Student: The target is the UPF0235 protein GQF03_13670 from Sneathiella: MTLPIRKSDDGVLLDIRLSPNAAQNRIETIFIDGEGRPRLKVKVTAVPEKGKANGALVKLLSKSIKHARGSFDIIAGKLDRNKTVLVKGDPSETEAELKLWLEQF

The starting nanobody, numbered sequentially, is: QVQLQESGGGLVQAGGSLRLSCAASGSFLHIYETDWDRQAPGKQRELVATIDSRGNTEYADSVKGRFTISRDNAKNTVYLQMNSLKPEDTAVYYCNALIKVERNLQYEYWGQGTQVTVSS

Tutor: Every structure and every effect on binding here comes from computation, not from experiment.

Student: The first step is p.Glu33Pro/p.Tyr107Asn. The binder's Glu33, in CDR1, forms salt bridges with target Lys41 and Lys43 while lying near the like-charged Glu28. Its Tyr107, in CDR3, rests on target Ile32. Will these mutations let the binder engage more strongly?

Tutor: No, far less strongly in the prediction, so the starting sequence remains the working design. No reliable bound arrangement emerges. Proline cannot pair with the lysines and asparagine offers less packing surface, so either could be responsible.

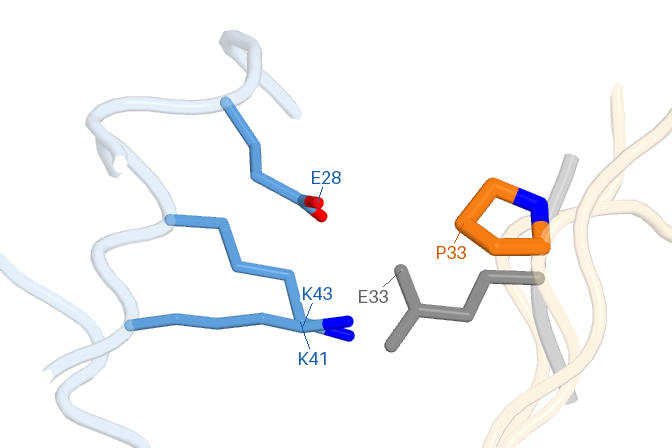
The site of p.Glu33Pro with target Glu28, Lys41 and Lys43; in close-ups the old side chain is gray, the new one orange and target residues blue. The close-ups each come from a single predicted structure, whose polar contacts are dashed; the text follows the consensus of the predictions, so the two can differ.

Student: The binder's Leu98, in CDR3, lies against target Phe31. Does p.Leu98Trp strengthen binding?

Tutor: No, predicted binding gets weaker, and leucine stays. Tryptophan touches Phe31 and Lys41, but binder Tyr32 loses its hold on target Glu28 and Thr29. The large ring may disturb how the neighboring loop sits.

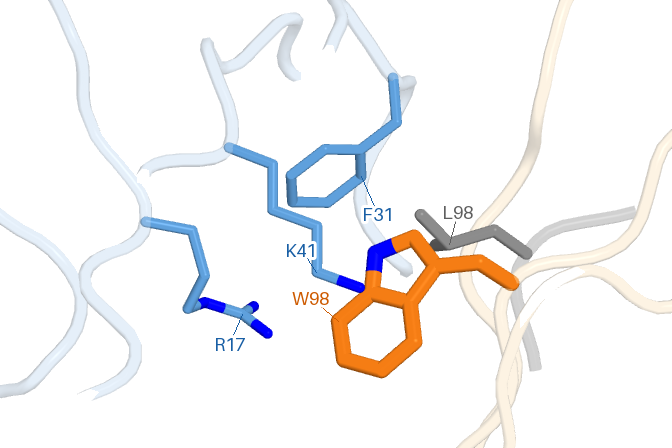
The p.Leu98Trp mutation with target Arg17, Phe31 and Lys41.

Student: Binder Tyr32, in CDR1, hydrogen-bonds to target Glu28 and leans on Thr29, while Glu33 pairs with the lysines. With p.Tyr32His/p.Glu33Trp, does binding drop?

Tutor: Yes, it drops steeply in the model, and neither is kept. His32 finds no lasting contact. Trp33 lies against Glu28, Lys41 and Lys43 but cannot form salt bridges. Both losses probably matter.

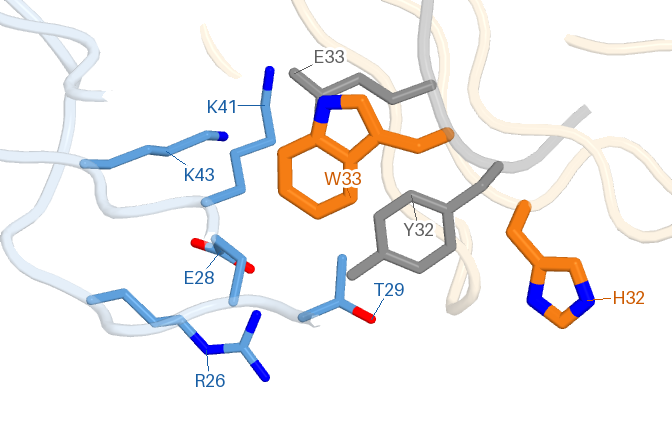
The p.Tyr32His/p.Glu33Trp mutations with target Glu28, Thr29, Lys41 and Lys43.

Student: Back at Leu98, on target Phe31, will p.Leu98Val make the binder engage more strongly?

Tutor: No, it is predicted to bind much less strongly, so we discard it. Valine still touches Phe31, and binder Asp35 and Asp52 gain salt bridges to target Arg81 and Lys43, respectively. But the Tyr32 bond to Glu28 goes, as does binder Leu105's packing on Ile32. Valine may be too short to support the same fit.

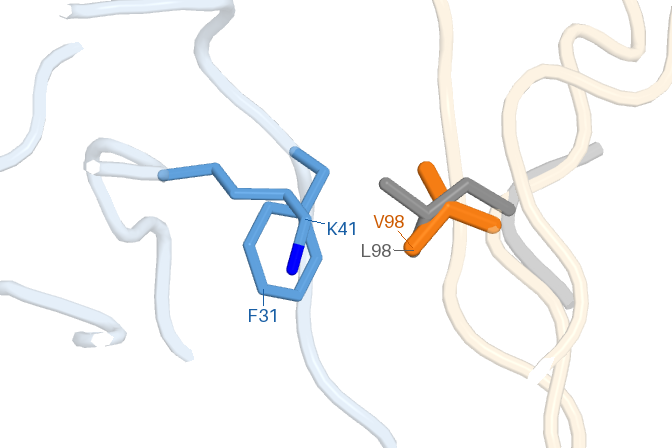
The p.Leu98Val mutation with target Phe31 and Lys41.

Student: In CDR3, Leu105 contacts target Thr2 and Ile32, and Tyr107 also contacts Ile32. Does p.Leu105Asn/p.Tyr107Asn strengthen binding?

Tutor: No, computed binding weakens, and the pair is dropped. Asn105 only grazes Met1 and Ile32, and Asn107 hardly reaches Ile32. Small polar amides are probably poor cover for that hydrophobic side chain.

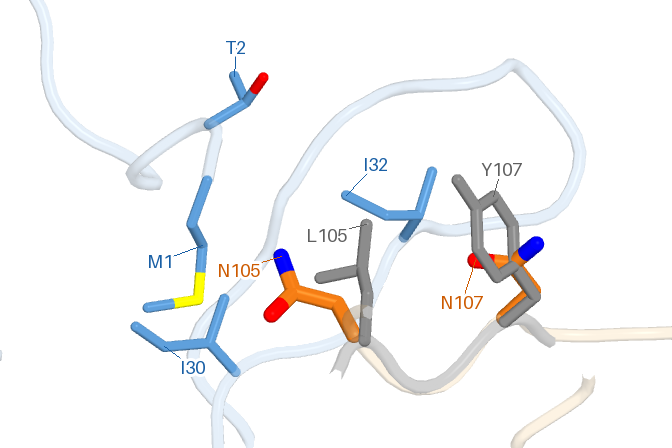
The p.Leu105Asn/p.Tyr107Asn mutations with target Met1, Thr2 and Ile32.

Student: Glu58, in the binder's CDR2, sits against target Ala22 and forms a salt bridge with Lys43. Does binding fall with p.Glu58Asp?

Tutor: No, predicted binding climbs, and Asp58 enters the working design. It keeps those contacts and adds a hydrogen bond to the backbone of target Ala23, while binder framework residue Leu47 settles on Ser19. The shorter side chain seems to fit this target loop more snugly without giving up its charge.

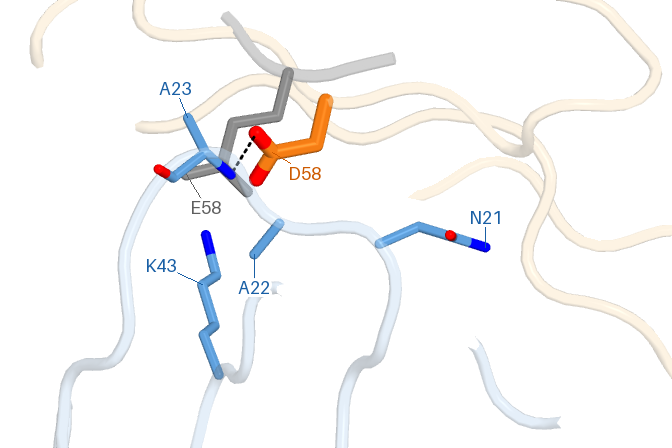
The p.Glu58Asp mutation with target Asn21, Ala22, Ala23 and Lys43.

Student: Its neighbor Tyr59 only brushes target Asn21. Will p.Tyr59Arg give stronger engagement?

Tutor: No, weaker in the model, so tyrosine stays. Arginine is just as marginal at Asn21, and Leu47 leaves Ser19. The position's own contacts don't explain the loss, which may be indirect.

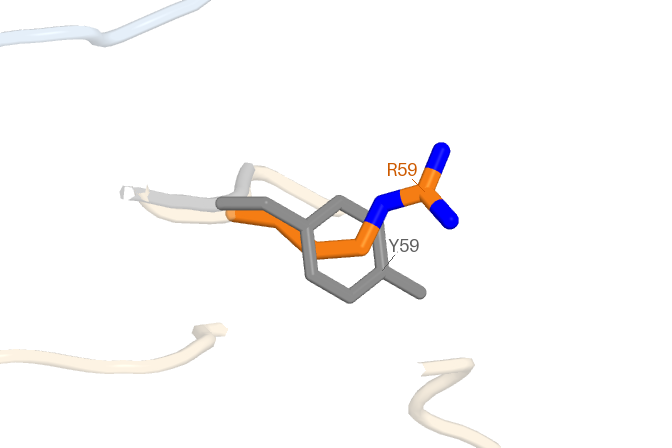
The p.Tyr59Arg mutation, with no target residue close enough to be drawn.

Student: Asp58 holds target Ala22, Ala23 and Lys43, and Tyr107 covers Ile32. Does p.Asp58Ile/p.Tyr107Met strengthen binding?

Tutor: No, predicted binding stays about the same, and neither is adopted. Ile58 lies against Asn21 and Ala22, and Met107 still covers Ile32. The binder shifts, losing Tyr32's contacts and the salt bridge from its Asp35 to target Lys41, and bringing its Asp61 near target Glu49. Binder Asp52 takes over the pairing with Lys43, which may help compensate.

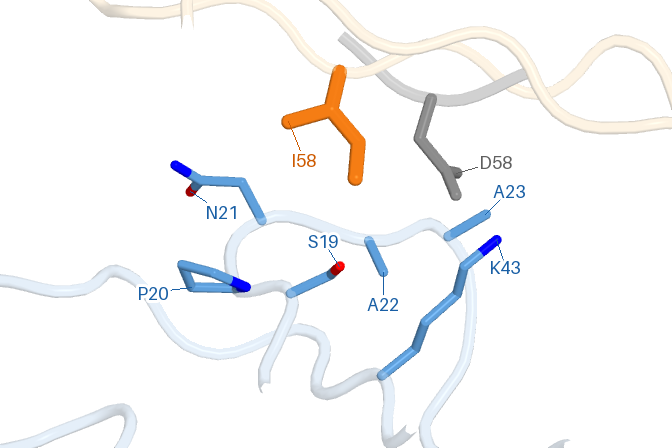
The p.Asp58Ile mutation with target Asn21, Ala22, Ala23 and Lys43.

Student: Binder Glu108, in CDR3, forms a salt bridge with target Arg17, packs against Phe31 and Asp33, and hydrogen-bonds to the backbone of Gly34. Its own backbone bonds to that of Ile32. Tyr59 just brushes Asn21. With p.Tyr59Gln/p.Glu108Val, does binding drop?

Tutor: Yes, the predicted drop is large, and we keep neither. The model finds no convincing placement for the binder. Losing the well-connected glutamate is the likelier cause, though this step cannot separate the two.

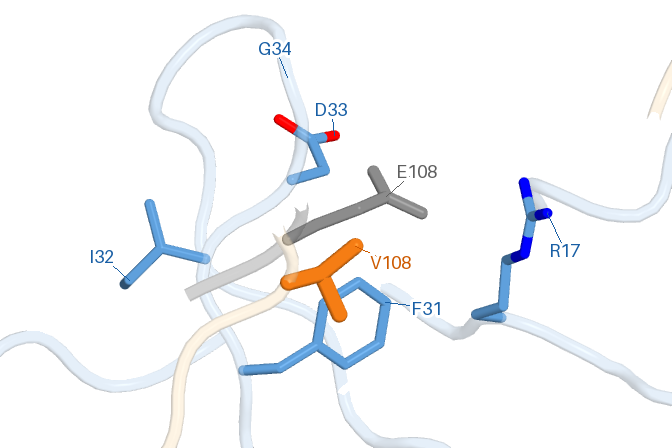
The site of p.Glu108Val with target Arg17, Phe31, Ile32, Asp33 and Gly34.

Student: Will p.Leu98Tyr, replacing the leucine against target Phe31, let the binder engage more strongly?

Tutor: No, about as strongly in the prediction, so Leu98 remains. Tyrosine touches Phe31 and Lys41 and hydrogen-bonds to Arg17, but Tyr32's contacts and the Asp35 bridge to Lys41 disappear. The new bond may offset a disturbance like the one tryptophan causes.

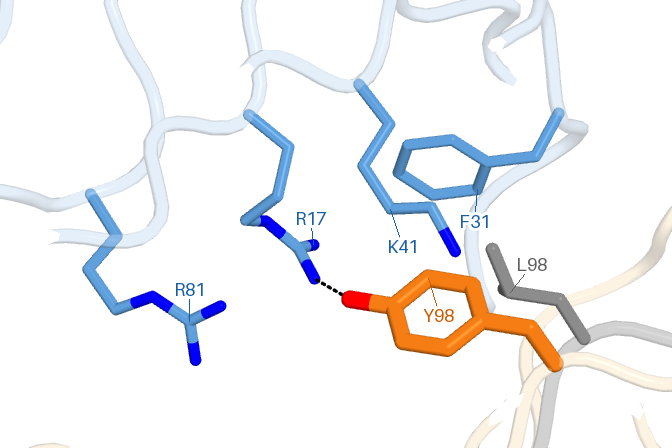
The p.Leu98Tyr mutation with target Arg17, Phe31 and Lys41.

Student: Binder Gln106, in CDR3, hydrogen-bonds to target Thr29, rests on Phe31 and pairs backbone to backbone with Ile32, which Tyr107 also touches. Does p.Gln106Lys/p.Tyr107Arg strengthen binding?

Tutor: Yes, it strengthens predicted binding, and both join the working design. Lys106 preserves glutamine's contacts and also packs along Thr29, while Arg107 still lies on Ile32. Their long hydrocarbon stems can presumably pack while the charged tips stay near water. Which matters more is unresolved.

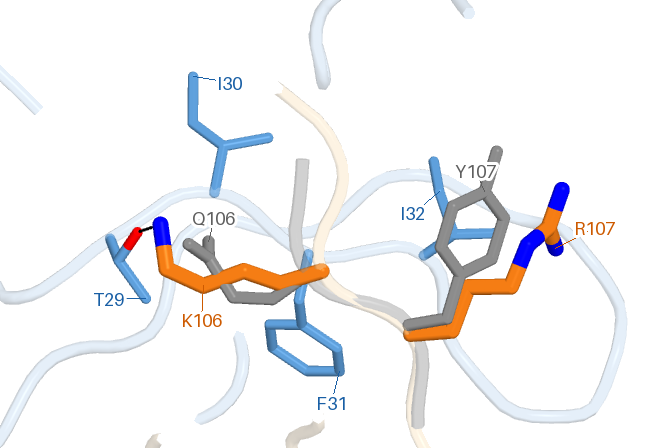
The p.Gln106Lys/p.Tyr107Arg mutations with target Thr29, Phe31 and Ile32.

Student: Tyr32 and Lys106 now both touch target Thr29, with Tyr32 bonded to Glu28 as well. Does binding drop with p.Tyr32Lys/p.Lys106Ala?

Tutor: Yes, modelled binding drops, and the pair is set aside. Lys32 touches Thr29 but makes no bond to Glu28, despite the opposite charge. Ala106 keeps Phe31 and the backbone pairing but loses Thr29. Either missing hydrogen bond could contribute.

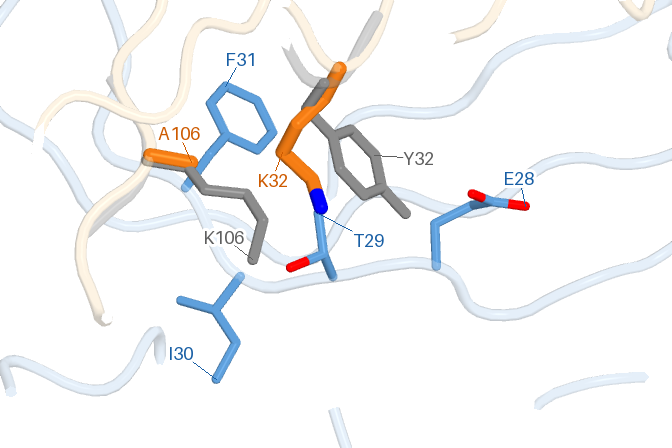
The p.Tyr32Lys/p.Lys106Ala mutations with target Glu28, Thr29 and Phe31.

Student: Asp58 engages target Ala22, Ala23 and Lys43, while Leu105 by now only skims Ile32. Will p.Asp58Met/p.Leu105Asn engage the target more strongly?

Tutor: No, less strongly by prediction, so neither stays. Met58 touches only Asn21, and Asn105 has no stable partner. Asp52 again picks up Lys43, but Asp35 loses Lys41 and Leu47 loses Ser19. Removing aspartate may contribute, though the even result with isoleucine argues against blaming that alone.

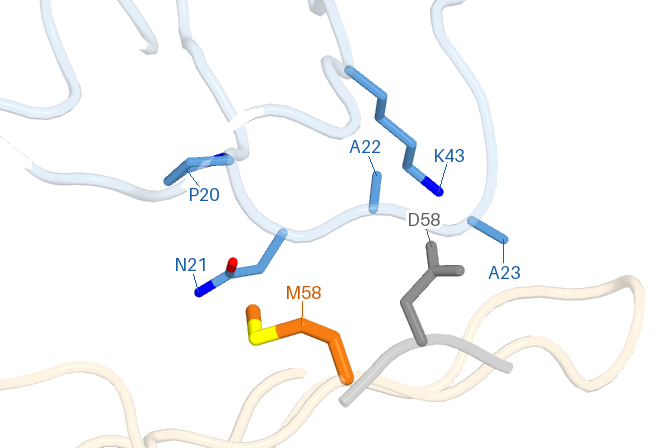
The p.Asp58Met mutation with target Asn21, Ala22, Ala23 and Lys43.

Student: Lys106 spans target Thr29 and Phe31 and pairs with the Ile32 backbone. Does p.Lys106Thr strengthen binding?

Tutor: No, computed binding gets weaker, and lysine stays. Threonine retains Phe31 and the backbone bond but seems too short to reach Thr29. The Asp35 bridge to Lys41 and Leu47's contact with Ser19 also go.

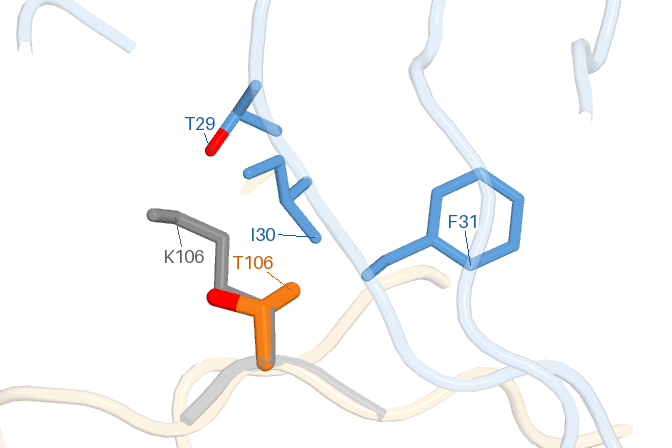
The p.Lys106Thr mutation with target Thr29, Ile30 and Phe31.

Student: Glu108 links target Arg17 with the stretch from Phe31 to Gly34. With p.Glu108Tyr alone, does binding drop?

Tutor: Yes, sharply in the prediction, so it is rejected. No dependable complex emerges, and this time a single mutation is responsible. A bulky neutral ring probably cannot replace a carboxylate that serves both Arg17 and the Gly34 backbone.

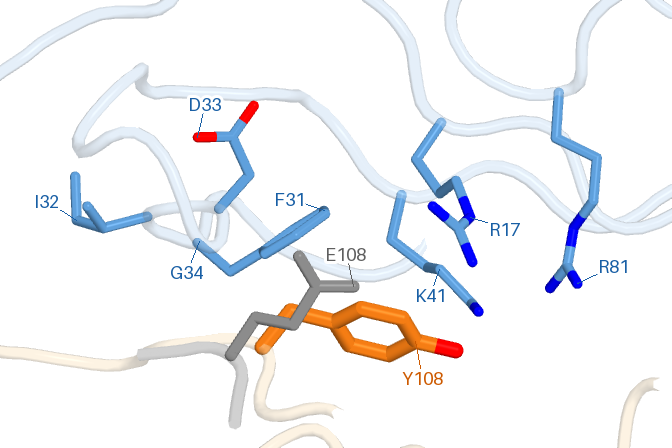
The site of p.Glu108Tyr with target Arg17, Phe31, Ile32, Asp33 and Gly34.

Student: Binder Glu33 pairs with target Lys41 and Lys43 but sits near the acidic Glu28. Will p.Glu33Met make engagement stronger?

Tutor: No, predicted engagement is weaker, and glutamate remains. Methionine lies against Glu28 and Lys41, and Asp58 gains packing on Ala23, but Tyr32 loses its bond to Glu28 and Leu47 a contact with Arg81. The salt bridges appear to be worth more than relief from the repulsion.

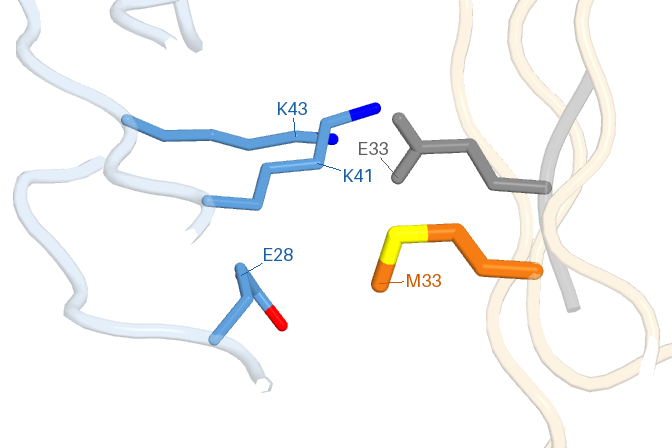
The p.Glu33Met mutation with target Glu28, Lys41 and Lys43.

Student: Returning to Lys106, which lies along target Thr29 and Phe31, does p.Lys106Trp strengthen binding?

Tutor: No, modelled binding gets much weaker, so we keep lysine. Tryptophan holds Phe31 and the backbone bond but misses Thr29. Tyr32 also comes off Thr29, Asp35 off Lys41 and Leu47 off Ser19. With alanine and threonine, this suggests that the position needs a slender side chain with a polar tip that reaches Thr29.

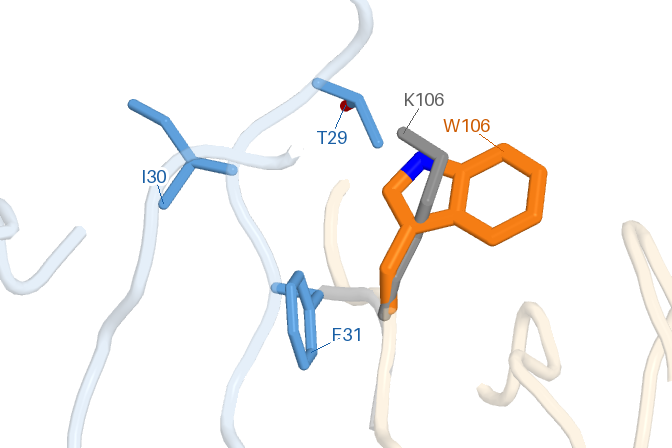
The p.Lys106Trp mutation with target Thr29, Ile30 and Phe31.

Student: In CDR3, Leu98 touches target Phe31, and Lys100 has no lasting target contact. Does binding drop with p.Leu98Ile/p.Lys100Glu?

Tutor: No, it climbs in the prediction, and both enter the working design. Ile98 contacts Phe31 and Lys41, and binder Glu33 now packs against Lys41 too. Isoleucine may fill the space better than valine without disturbing Tyr32 as the rings do. Glu100 has no steady partner, but its charge could matter near the target's basic residues, so the credit cannot be divided.

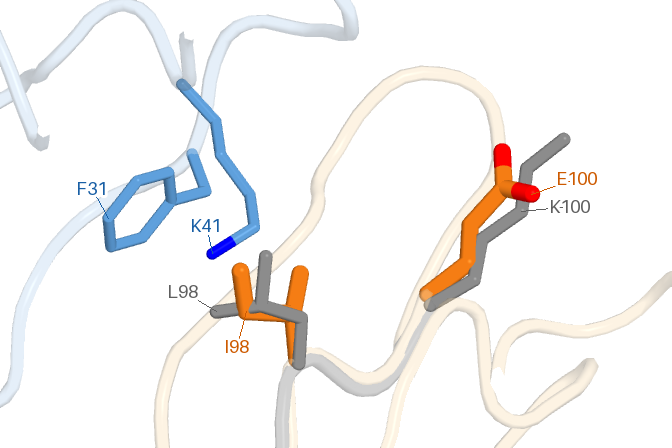
The p.Leu98Ile/p.Lys100Glu mutations with target Phe31 and Lys41.

Student: Asp58 holds target Ala22, Ala23 and Lys43, and Glu108 holds Arg17 and Phe31 through Gly34. Will p.Asp58Glu/p.Glu108Asp let the binder engage more strongly?

Tutor: No, far less strongly in the model, and neither is kept. Glu58 makes the same contacts as aspartate here. Asp108 retains Arg17 and the other contacts, except the bond to Gly34. Glu33 loses its packing on Lys41, while Asp35 gains a bridge to Arg81. Shorter reach at 108 plausibly hurts, but reversing the earlier gain at 58 may also count.

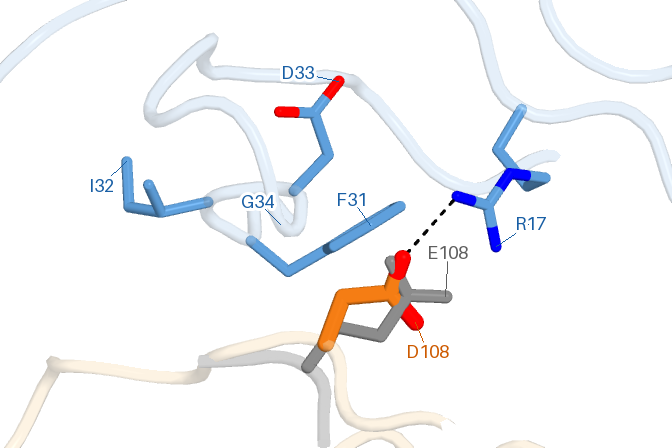
The p.Glu108Asp mutation with target Arg17, Phe31, Ile32, Asp33 and Gly34.

Student: Which design comes out best overall?

Tutor: The one carrying p.Glu58Asp/p.Leu98Ile/p.Lys100Glu/p.Gln106Lys/p.Tyr107Arg. It has a confidently modelled interface and is predicted to bind far better than the start: QVQLQESGGGLVQAGGSLRLSCAASGSFLHIYETDWDRQAPGKQRELVATIDSRGNTDYADSVKGRFTISRDNAKNTVYLQMNSLKPEDTAVYYCNAIIEVERNLKREYWGQGTQVTVSS

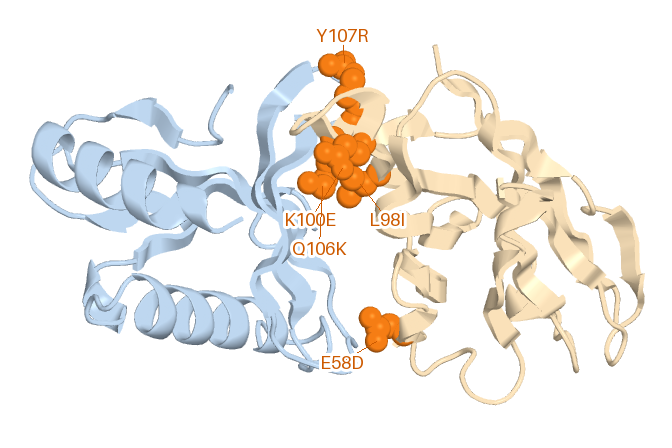
The final complex, with the target pale blue, the binder pale orange and side chains that differ from the start as orange spheres.

Student: What does this target want from a binder?

Tutor: The predictions favor acidic side chains facing its basic ones: binder Glu33 at Lys41 and Lys43, Asp35 at Lys41, framework Asp37 at Arg81, and Glu108 at Arg17. Length appears to matter too, with glutamate at 108 reaching the Gly34 backbone and the shorter aspartate at 58 fitting between Ala23 and Lys43.

They also favor CDR3 pairing with the backbone of target Ile32 and packing around Phe31. That calls for a mid-sized aliphatic residue at binder position 98 and a long, polar-tipped one at 106 that reaches Thr29. Binder Tyr32 supports this patch through Glu28 and Thr29, while 107 accepts several long side chains.

They disfavor removing the charge at 33 or 108, valine or tryptophan at 98, short or bulky residues at 106, arginine at 59, and asparagines together at 105 and 107. A new contact is not enough for a predicted gain when it comes with the loss of established ones elsewhere.